Changes to a minibinder against a Bacillaceae response regulator

The target is a response regulator transcription factor from Bacillaceae.

Target sequence: MNNITKTESEIIELIAKEKSNIEIAEQLGYSQRAIEYHIAKIRKKLNVRTRVGIIVKAFKKELI

Starting binder: SKEDEIAEFIPEFLDQLEEELEEGLTIDEVKAKFLKAVKKVAKDPEVIKGVEKAADKIVAEFKEHGPEEVFEDQTGRVFDAAMAAALQ

Predicted starting complex, target first:
Amino acid sequence: MNNITKTESEIIELIAKEKSNIEIAEQLGYSQRAIEYHIAKIRKKLNVRTRVGIIVKAFKKELI
Amino acid sequence: SKEDEIAEFIPEFLDQLEEELEEGLTIDEVKAKFLKAVKKVAKDPEVIKGVEKAADKIVAEFKEHGPEEVFEDQTGRVFDAAMAAALQ
Repeated sequence: MNNITKTESEIIELIAKEKSNIEIAEQLGYSQRAIEYHIAKIRKKLNVRTRVGIIVKAFKKELI
Repeated sequence: SKEDEIAEFIPEFLDQLEEELEEGLTIDEVKAKFLKAVKKVAKDPEVIKGVEKAADKIVAEFKEHGPEEVFEDQTGRVFDAAMAAALQ
């Protein structure tokens, strides 16, 4: 199945904590563009269209 | 903007690297193939130049650290380094 990387898992957890992309970028030390890239990759790996969809799918797959 | 256009190519190159290295192409072969496609679709010479610089930086990072390490743990840093190189 999809290999969720260490960085992707950190981002998913922060999304679940209701952090914005700006807050995630600041916390992880990346640019907002890099966070946007990772979130797009996560959506593709989880086959979801939205930020909320990431959380629903992650919960169902026990990633968080 | 030119910065936004350049930034859109970086995910494409990273995705292409992930797929085509697994298929057996070398890093340099993937870069050459990617840049050939970029030159066909991008109109602005400054966008093309920026993408070339970004691709060169990504290749250097993949050669230094290896594809597995970059994809698992360093993609964010490498993305940001590539943008910095493109804007220099």

All structures and binding effects here are computed and would need experiments to confirm them.

Round 1. The binder takes P to A at position 67 and T to G at position 75, both in helix 4. P67 has no lasting target contact, while T75 rests against target Y37. Prediction for the pair: probably a much worse binder than the start. No reliable pose emerges, and either change could be responsible.

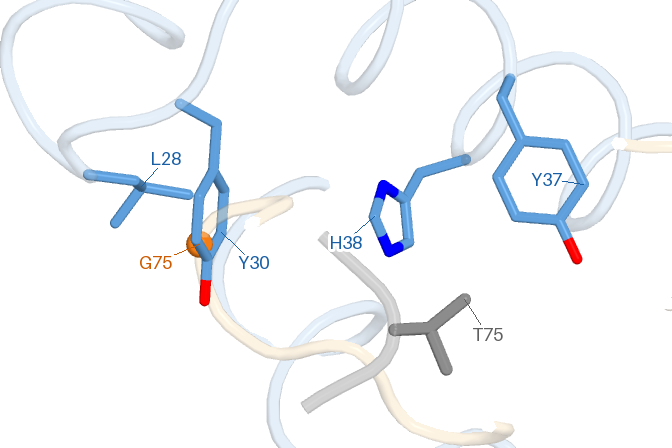
T to G at position 75, overlaid on the earlier pose, with the old residue gray, the new orange, and target L28, Y30, Y37 and H38 blue. The close-ups each come from a single predicted structure, whose polar contacts are dashed; only those that persist from model to model count as bonds in the text.

Round 2. T to G at position 75 is made alone, removing the side chain that meets target Y37. For this binder, predicted association is strongly disfavored relative to the start. The pose is again uncertain, so this change suffices for the loss. Glycine probably costs both packing and helix stability.

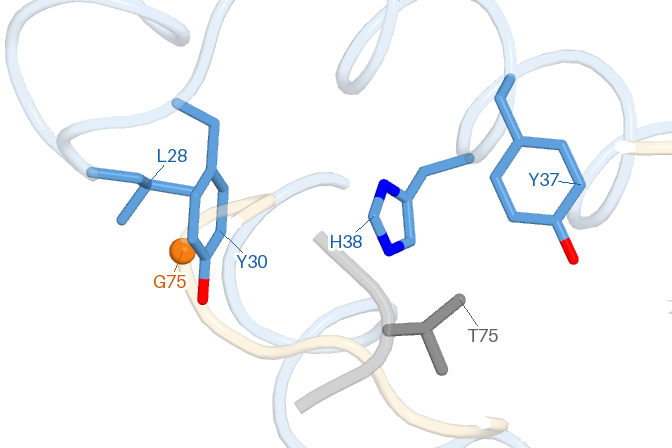
T to G at position 75, overlaid on the earlier pose near target Y37 and H38.

Round 3. The change is F to I at position 79 in helix 4, where the ring lies against target R33, A34 and Y37. If tested, it should come out far behind the start. No dependable pose is found. Branched isoleucine likely cannot reproduce the ring's broad, flat surface.

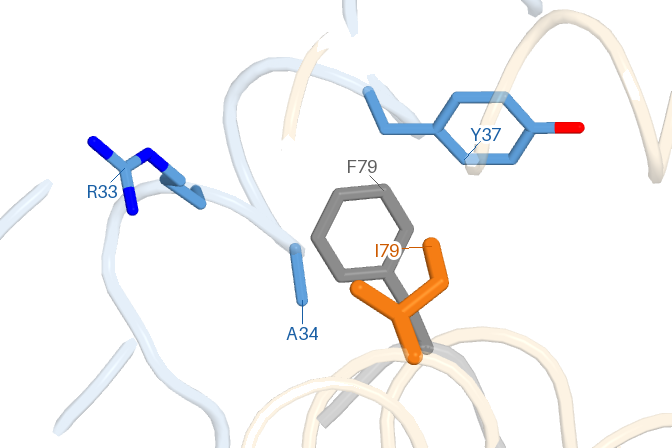
F to I at position 79, with target R33, A34 and Y37.

Round 4. Helix 3 takes A to D at position 60 and E to K at position 64, neither in steady contact with the target. Prediction: probably a neutral pair. The new residues also stay clear, which may explain why their charges matter little. The starting design is retained.

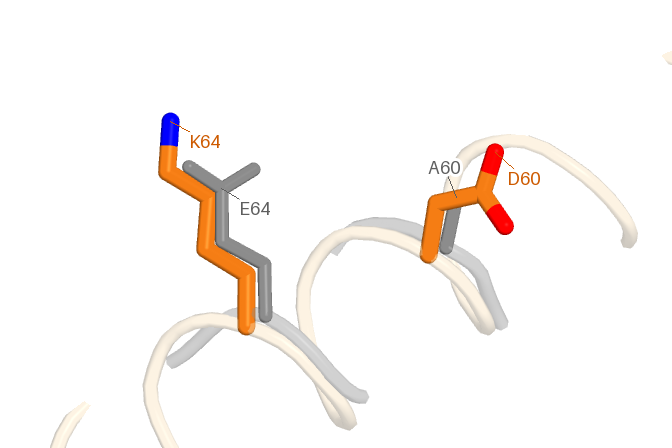
A to D at position 60 and E to K at position 64, with no target residue near enough to draw.

Round 5. The change is D to L at position 80 in helix 4. D80 sits against target S31 and hydrogen bonds to its side chain and backbone. With leucine, modelled association is strongly disfavored relative to the start. The pose is unresolved, plausibly because a hydrocarbon side chain cannot accept those bonds.

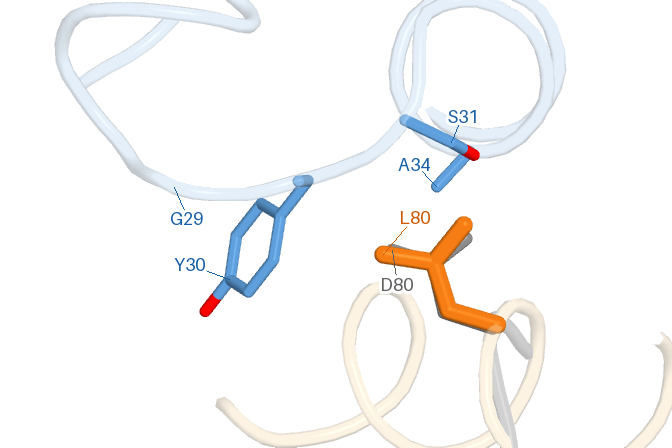
D to L at position 80, overlaid on the earlier pose near target Y30, S31 and A34.

Round 6. T to S at position 75 trims a methyl group from a residue touching target Y37. If tested, it should come out ahead of the start. S75 hydrogen bonds to target H38, and binder E72 gains backbone-to-backbone hydrogen bonds with target K6 and T7. A smaller side chain that keeps its hydroxyl, unlike glycine, may let the helix settle closer. This becomes the best design so far.

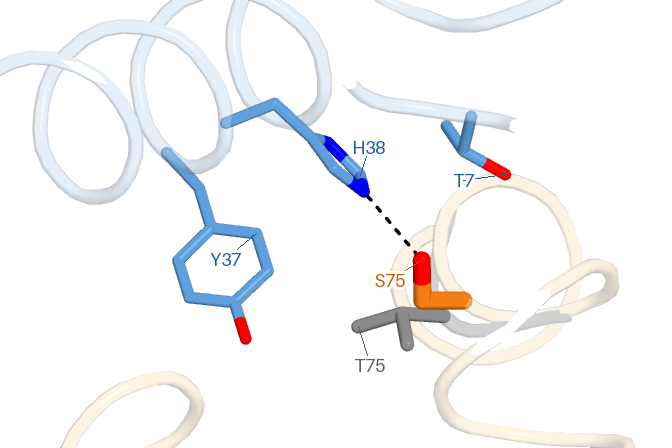
T to S at position 75, with target T7, Y37 and H38.

Round 7. The change is E to M at position 72 in helix 4. E72 lies against target T5 and K6, bonding to K6 and T7 through its backbone and to the K6 backbone through its side chain. Prediction for methionine: probably a worse binder. M72 keeps only the T5 packing and the backbone bond to K6, suggesting that the carboxylate helps hold this network together.

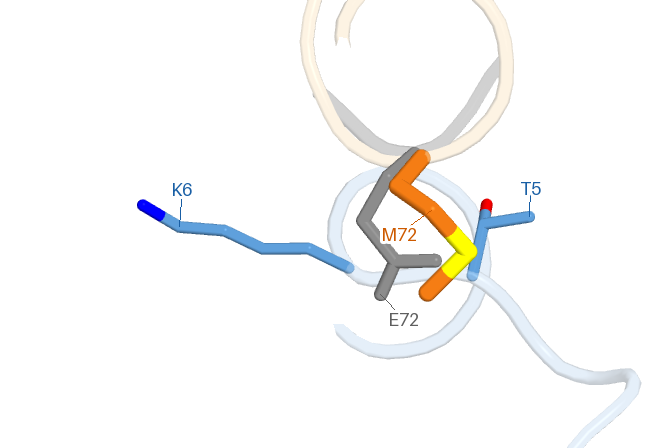
E to M at position 72, with target T5 and K6.

Round 8. F to L at position 79 replaces the ring covering target R33, A34 and Y37. For this binder, computed association is strongly disfavored relative to the best design so far. It has no trustworthy pose. As with isoleucine, hydrophobicity alone seems insufficient.

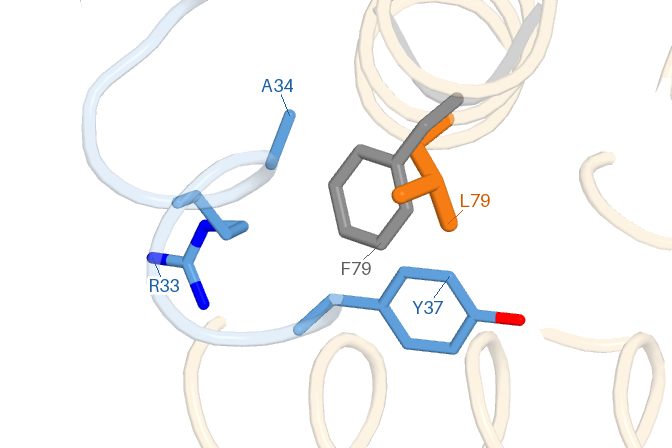
F to L at position 79, with target R33, A34 and Y37.

Round 9. F to H at position 79 offers a different ring to target R33, A34 and Y37. In a test, it should fall far behind the best design so far. Its placement is uncertain. Histidine is aromatic, but probably too small and polar for this patch.

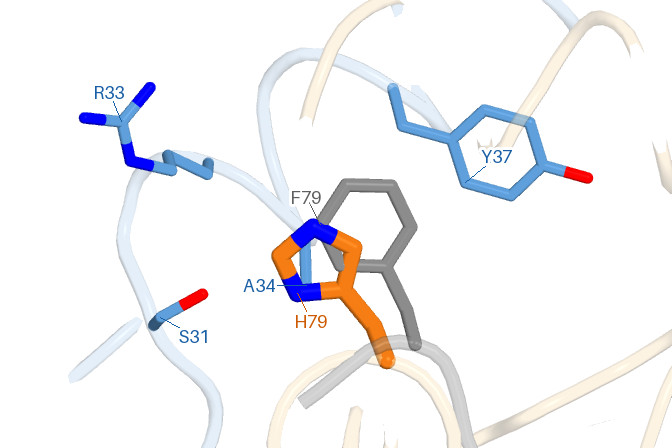
F to H at position 79, overlaid on the earlier pose near target R33, A34 and Y37.

Round 10. The change is D to H at position 73 in helix 4, where aspartate only grazes target K6, T7 and Y30. Prediction: probably a better binder. H73 leans on K6, and its backbone hydrogen bonds to T7. The ring may give the lysine's carbon chain more surface to rest on. H73 joins S75 in the best design so far.

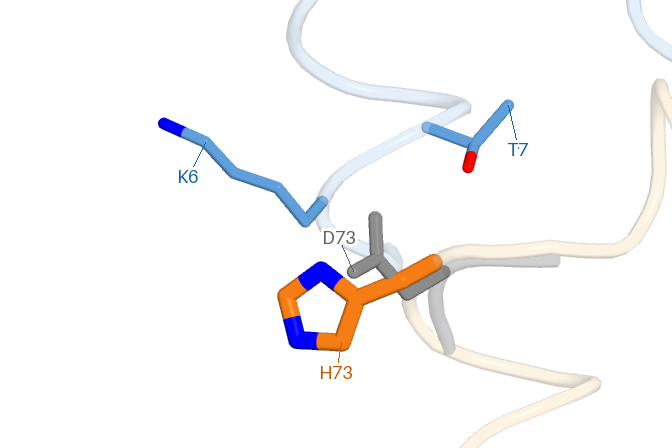
D to H at position 73, with target K6 and T7.

Round 11. Helix 1 takes D to Q at position 4 and P to W at position 11. D4 forms a salt bridge with target R33, and P11 touches target Y37. With both changes, predicted association is strongly disfavored relative to the best design so far. Q4 hydrogen bonds to R33, and W11 meets target Y37 and A40. Binder E18 gains a salt bridge to target K45, while binder H73 loses its bond to target T7. The lost charge, the added bulk or both could be responsible.

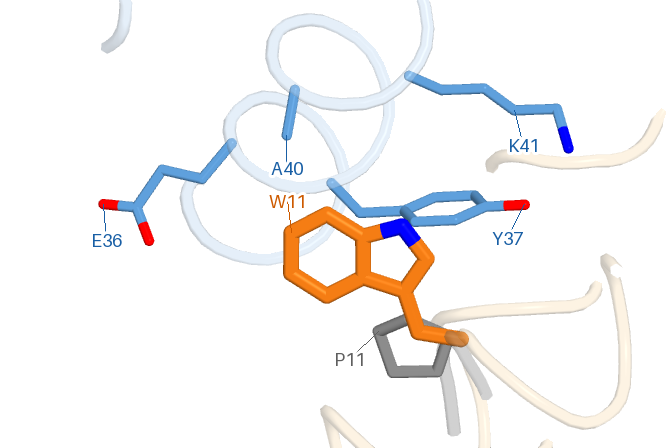
P to W at position 11, with target E36, Y37, A40 and K41.

Round 12. F to I at position 79 returns, now alongside S75 and H73, again replacing the ring on target R33, A34 and Y37. If tested, it should trail the best design so far by a wide margin. No reliable pose appears, so the nearby improvements apparently cannot compensate for the ring.

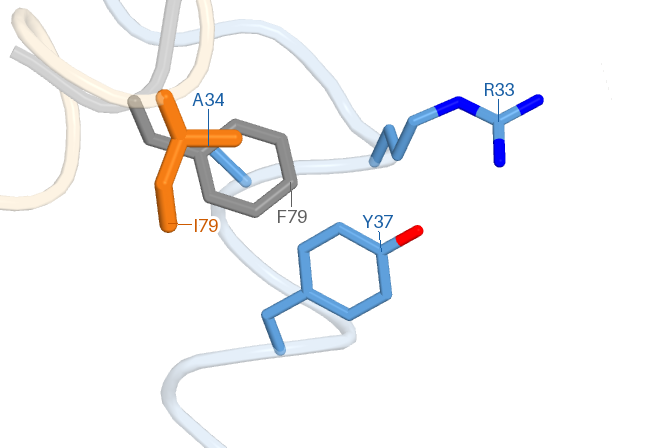
F to I at position 79, beside target R33, A34 and Y37.

Round 13. E to W at position 3 in helix 1 replaces a salt bridge partner of target R33. Prediction: probably a worse binder. W3 finds no stable contact, so the charge pair is likely given up for nothing in return.

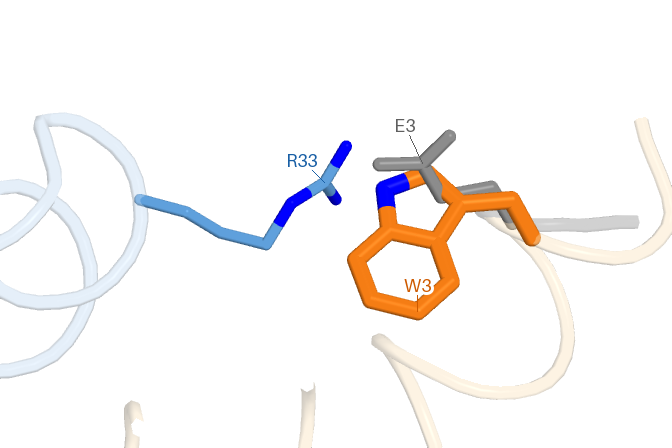
E to W at position 3, with target R33.

Round 14. P to W at position 11 is made alone, where proline meets target Y37. Modelled association is strongly disfavored relative to the best design so far. W11 reaches target Y37 and A40, but binder A7 and E72 lose their packing against target R33 and K6, respectively, and binder H73 loses its bond to target T7. Tryptophan is costly even with D4 intact, perhaps because its bulk shifts the whole binder.

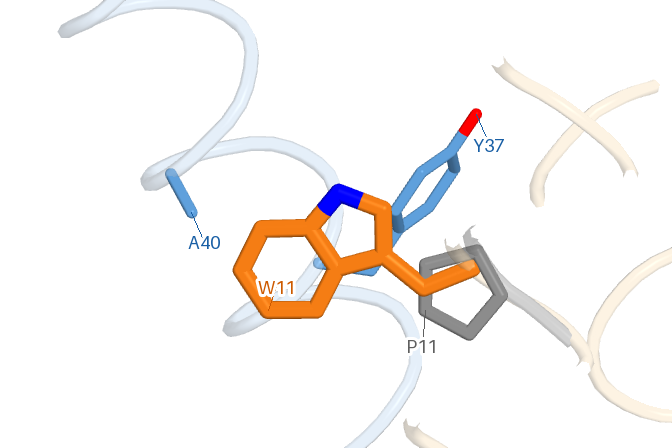
P to W at position 11, with target Y37 and A40.

Round 15. F to W at position 79 enlarges the ring facing target R33, A34 and Y37. If tested, it should come out far behind the best design so far. W79 keeps the same partners, and binder D15 gains a hydrogen bond to Y37. These contacts do not explain the loss.

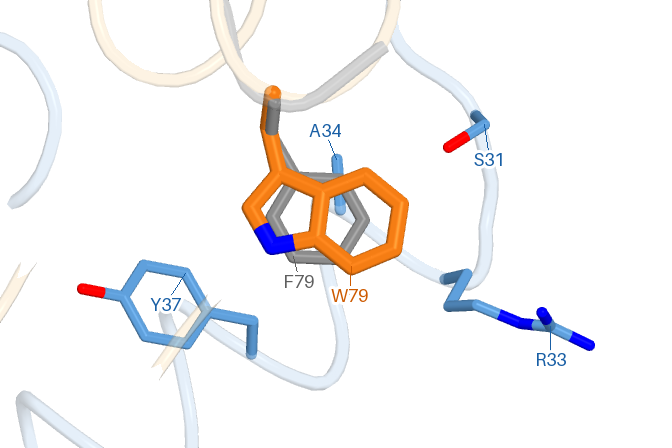
F to W at position 79, with target S31, R33, A34 and Y37.

Round 16. The changes are P to G at position 11 in helix 1 and G to L at position 76 in helix 4. P11 rests on target Y37, while G76 only brushes target Y30, A34 and H38. Prediction for the pair: probably a much better binder. L76 nestles among target T7, I11, Y30, A34, I35 and H38, and G11 hardly reaches Y37. Binder D15 gains packing and a hydrogen bond with Y37, binder E18 gains a salt bridge to target K45, and binder H73 loses its bond to T7. Leucine plausibly fills a largely hydrophobic pocket, and glycine may let helix 1 adjust, but neither is tried alone. Both are carried forward.

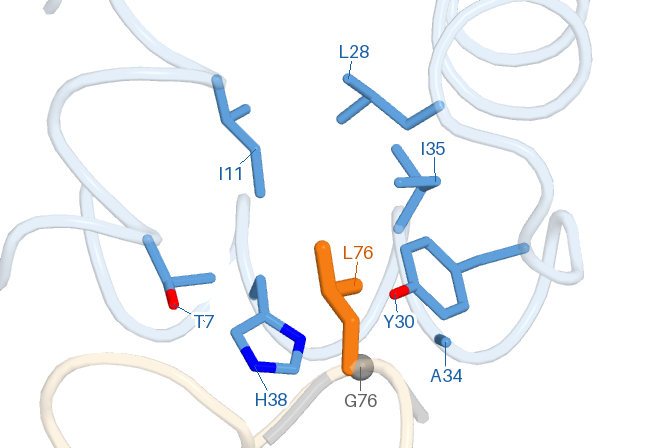
G to L at position 76, with target T7, I11, Y30, A34, I35 and H38.

Round 17. The change is K to P at position 2, which has no persistent target contact. For this binder, predicted association is on par with the best design so far. P2 also stays off the target, and proline is probably tolerated because it sits at the very start of helix 1. The change is not kept.

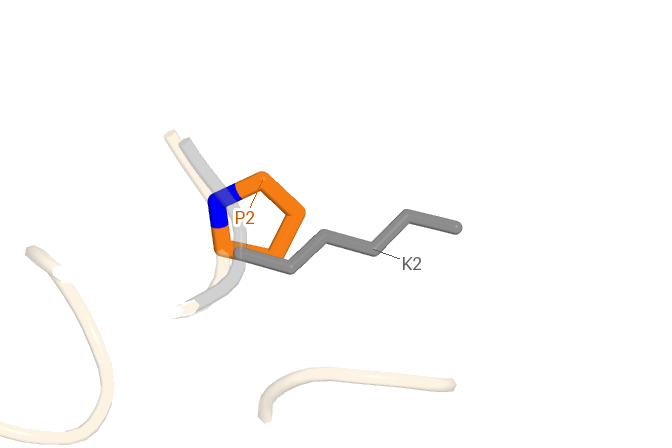
K to P at position 2, with no target residue near enough to draw.

Round 18. F to R at position 79 swaps the ring on target R33, A34 and Y37 for a charged chain. If tested, it should land far behind the best design so far. No convincing pose results. Arginine likely packs poorly here and may repel R33.

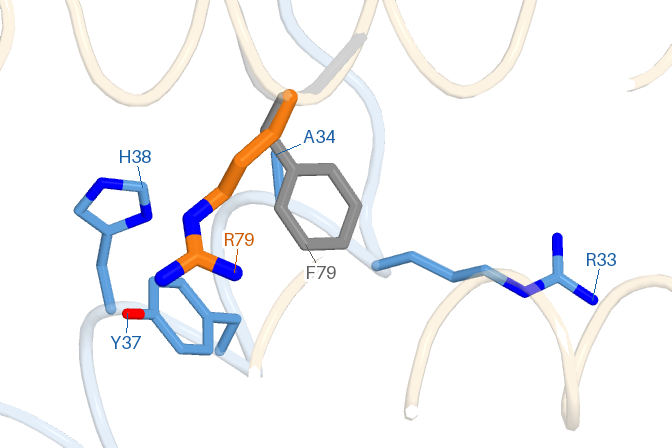
F to R at position 79, overlaid on the earlier pose near target R33, A34, Y37 and H38.

The best design overall comes from round 16 and carries G11, H73, S75 and L76. It is predicted to bind far better than the start, with a confidently modelled interface.

Final binder: SKEDEIAEFIGEFLDQLEEELEEGLTIDEVKAKFLKAVKKVAKDPEVIKGVEKAADKIVAEFKEHGPEEVFEHQSLRVFDAAMAAALQ

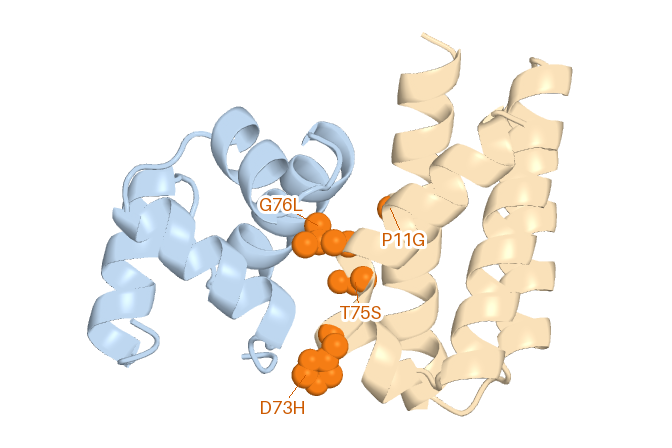
The final complex, with the target pale blue, the binder pale orange and side chains that differ from the start as orange spheres.

The predictions favor a binder whose helix 4 presents a closely fitted hydrophobic center with polar residues around it. Position 79 calls for phenylalanine against target R33, A34 and Y37, since isoleucine, leucine, histidine, tryptophan and arginine all fare much worse. Leucine at 76 occupies the pocket around target I11, Y30 and I35, though its benefit is seen only together with glycine at 11. Around this center, the favored residues are glutamate at 72 for target T5 to T7, histidine at 73 against target K6, serine at 75 for target H38, and aspartate at 80 for target S31.

On helix 1, the favored design pairs acids with the target's basic residues: E3 and D4 with target R33, D15 with target K41, and E18 with target K41 and K45. Binder A7 and L14 add packing against target R33 and Y37, respectively. The predictions argue against tryptophan at 11, glycine at 75, and trading the acids at 3, 72 or 80 for hydrophobic side chains, while the changes tried at 2, 60 and 64, away from the interface, make little difference.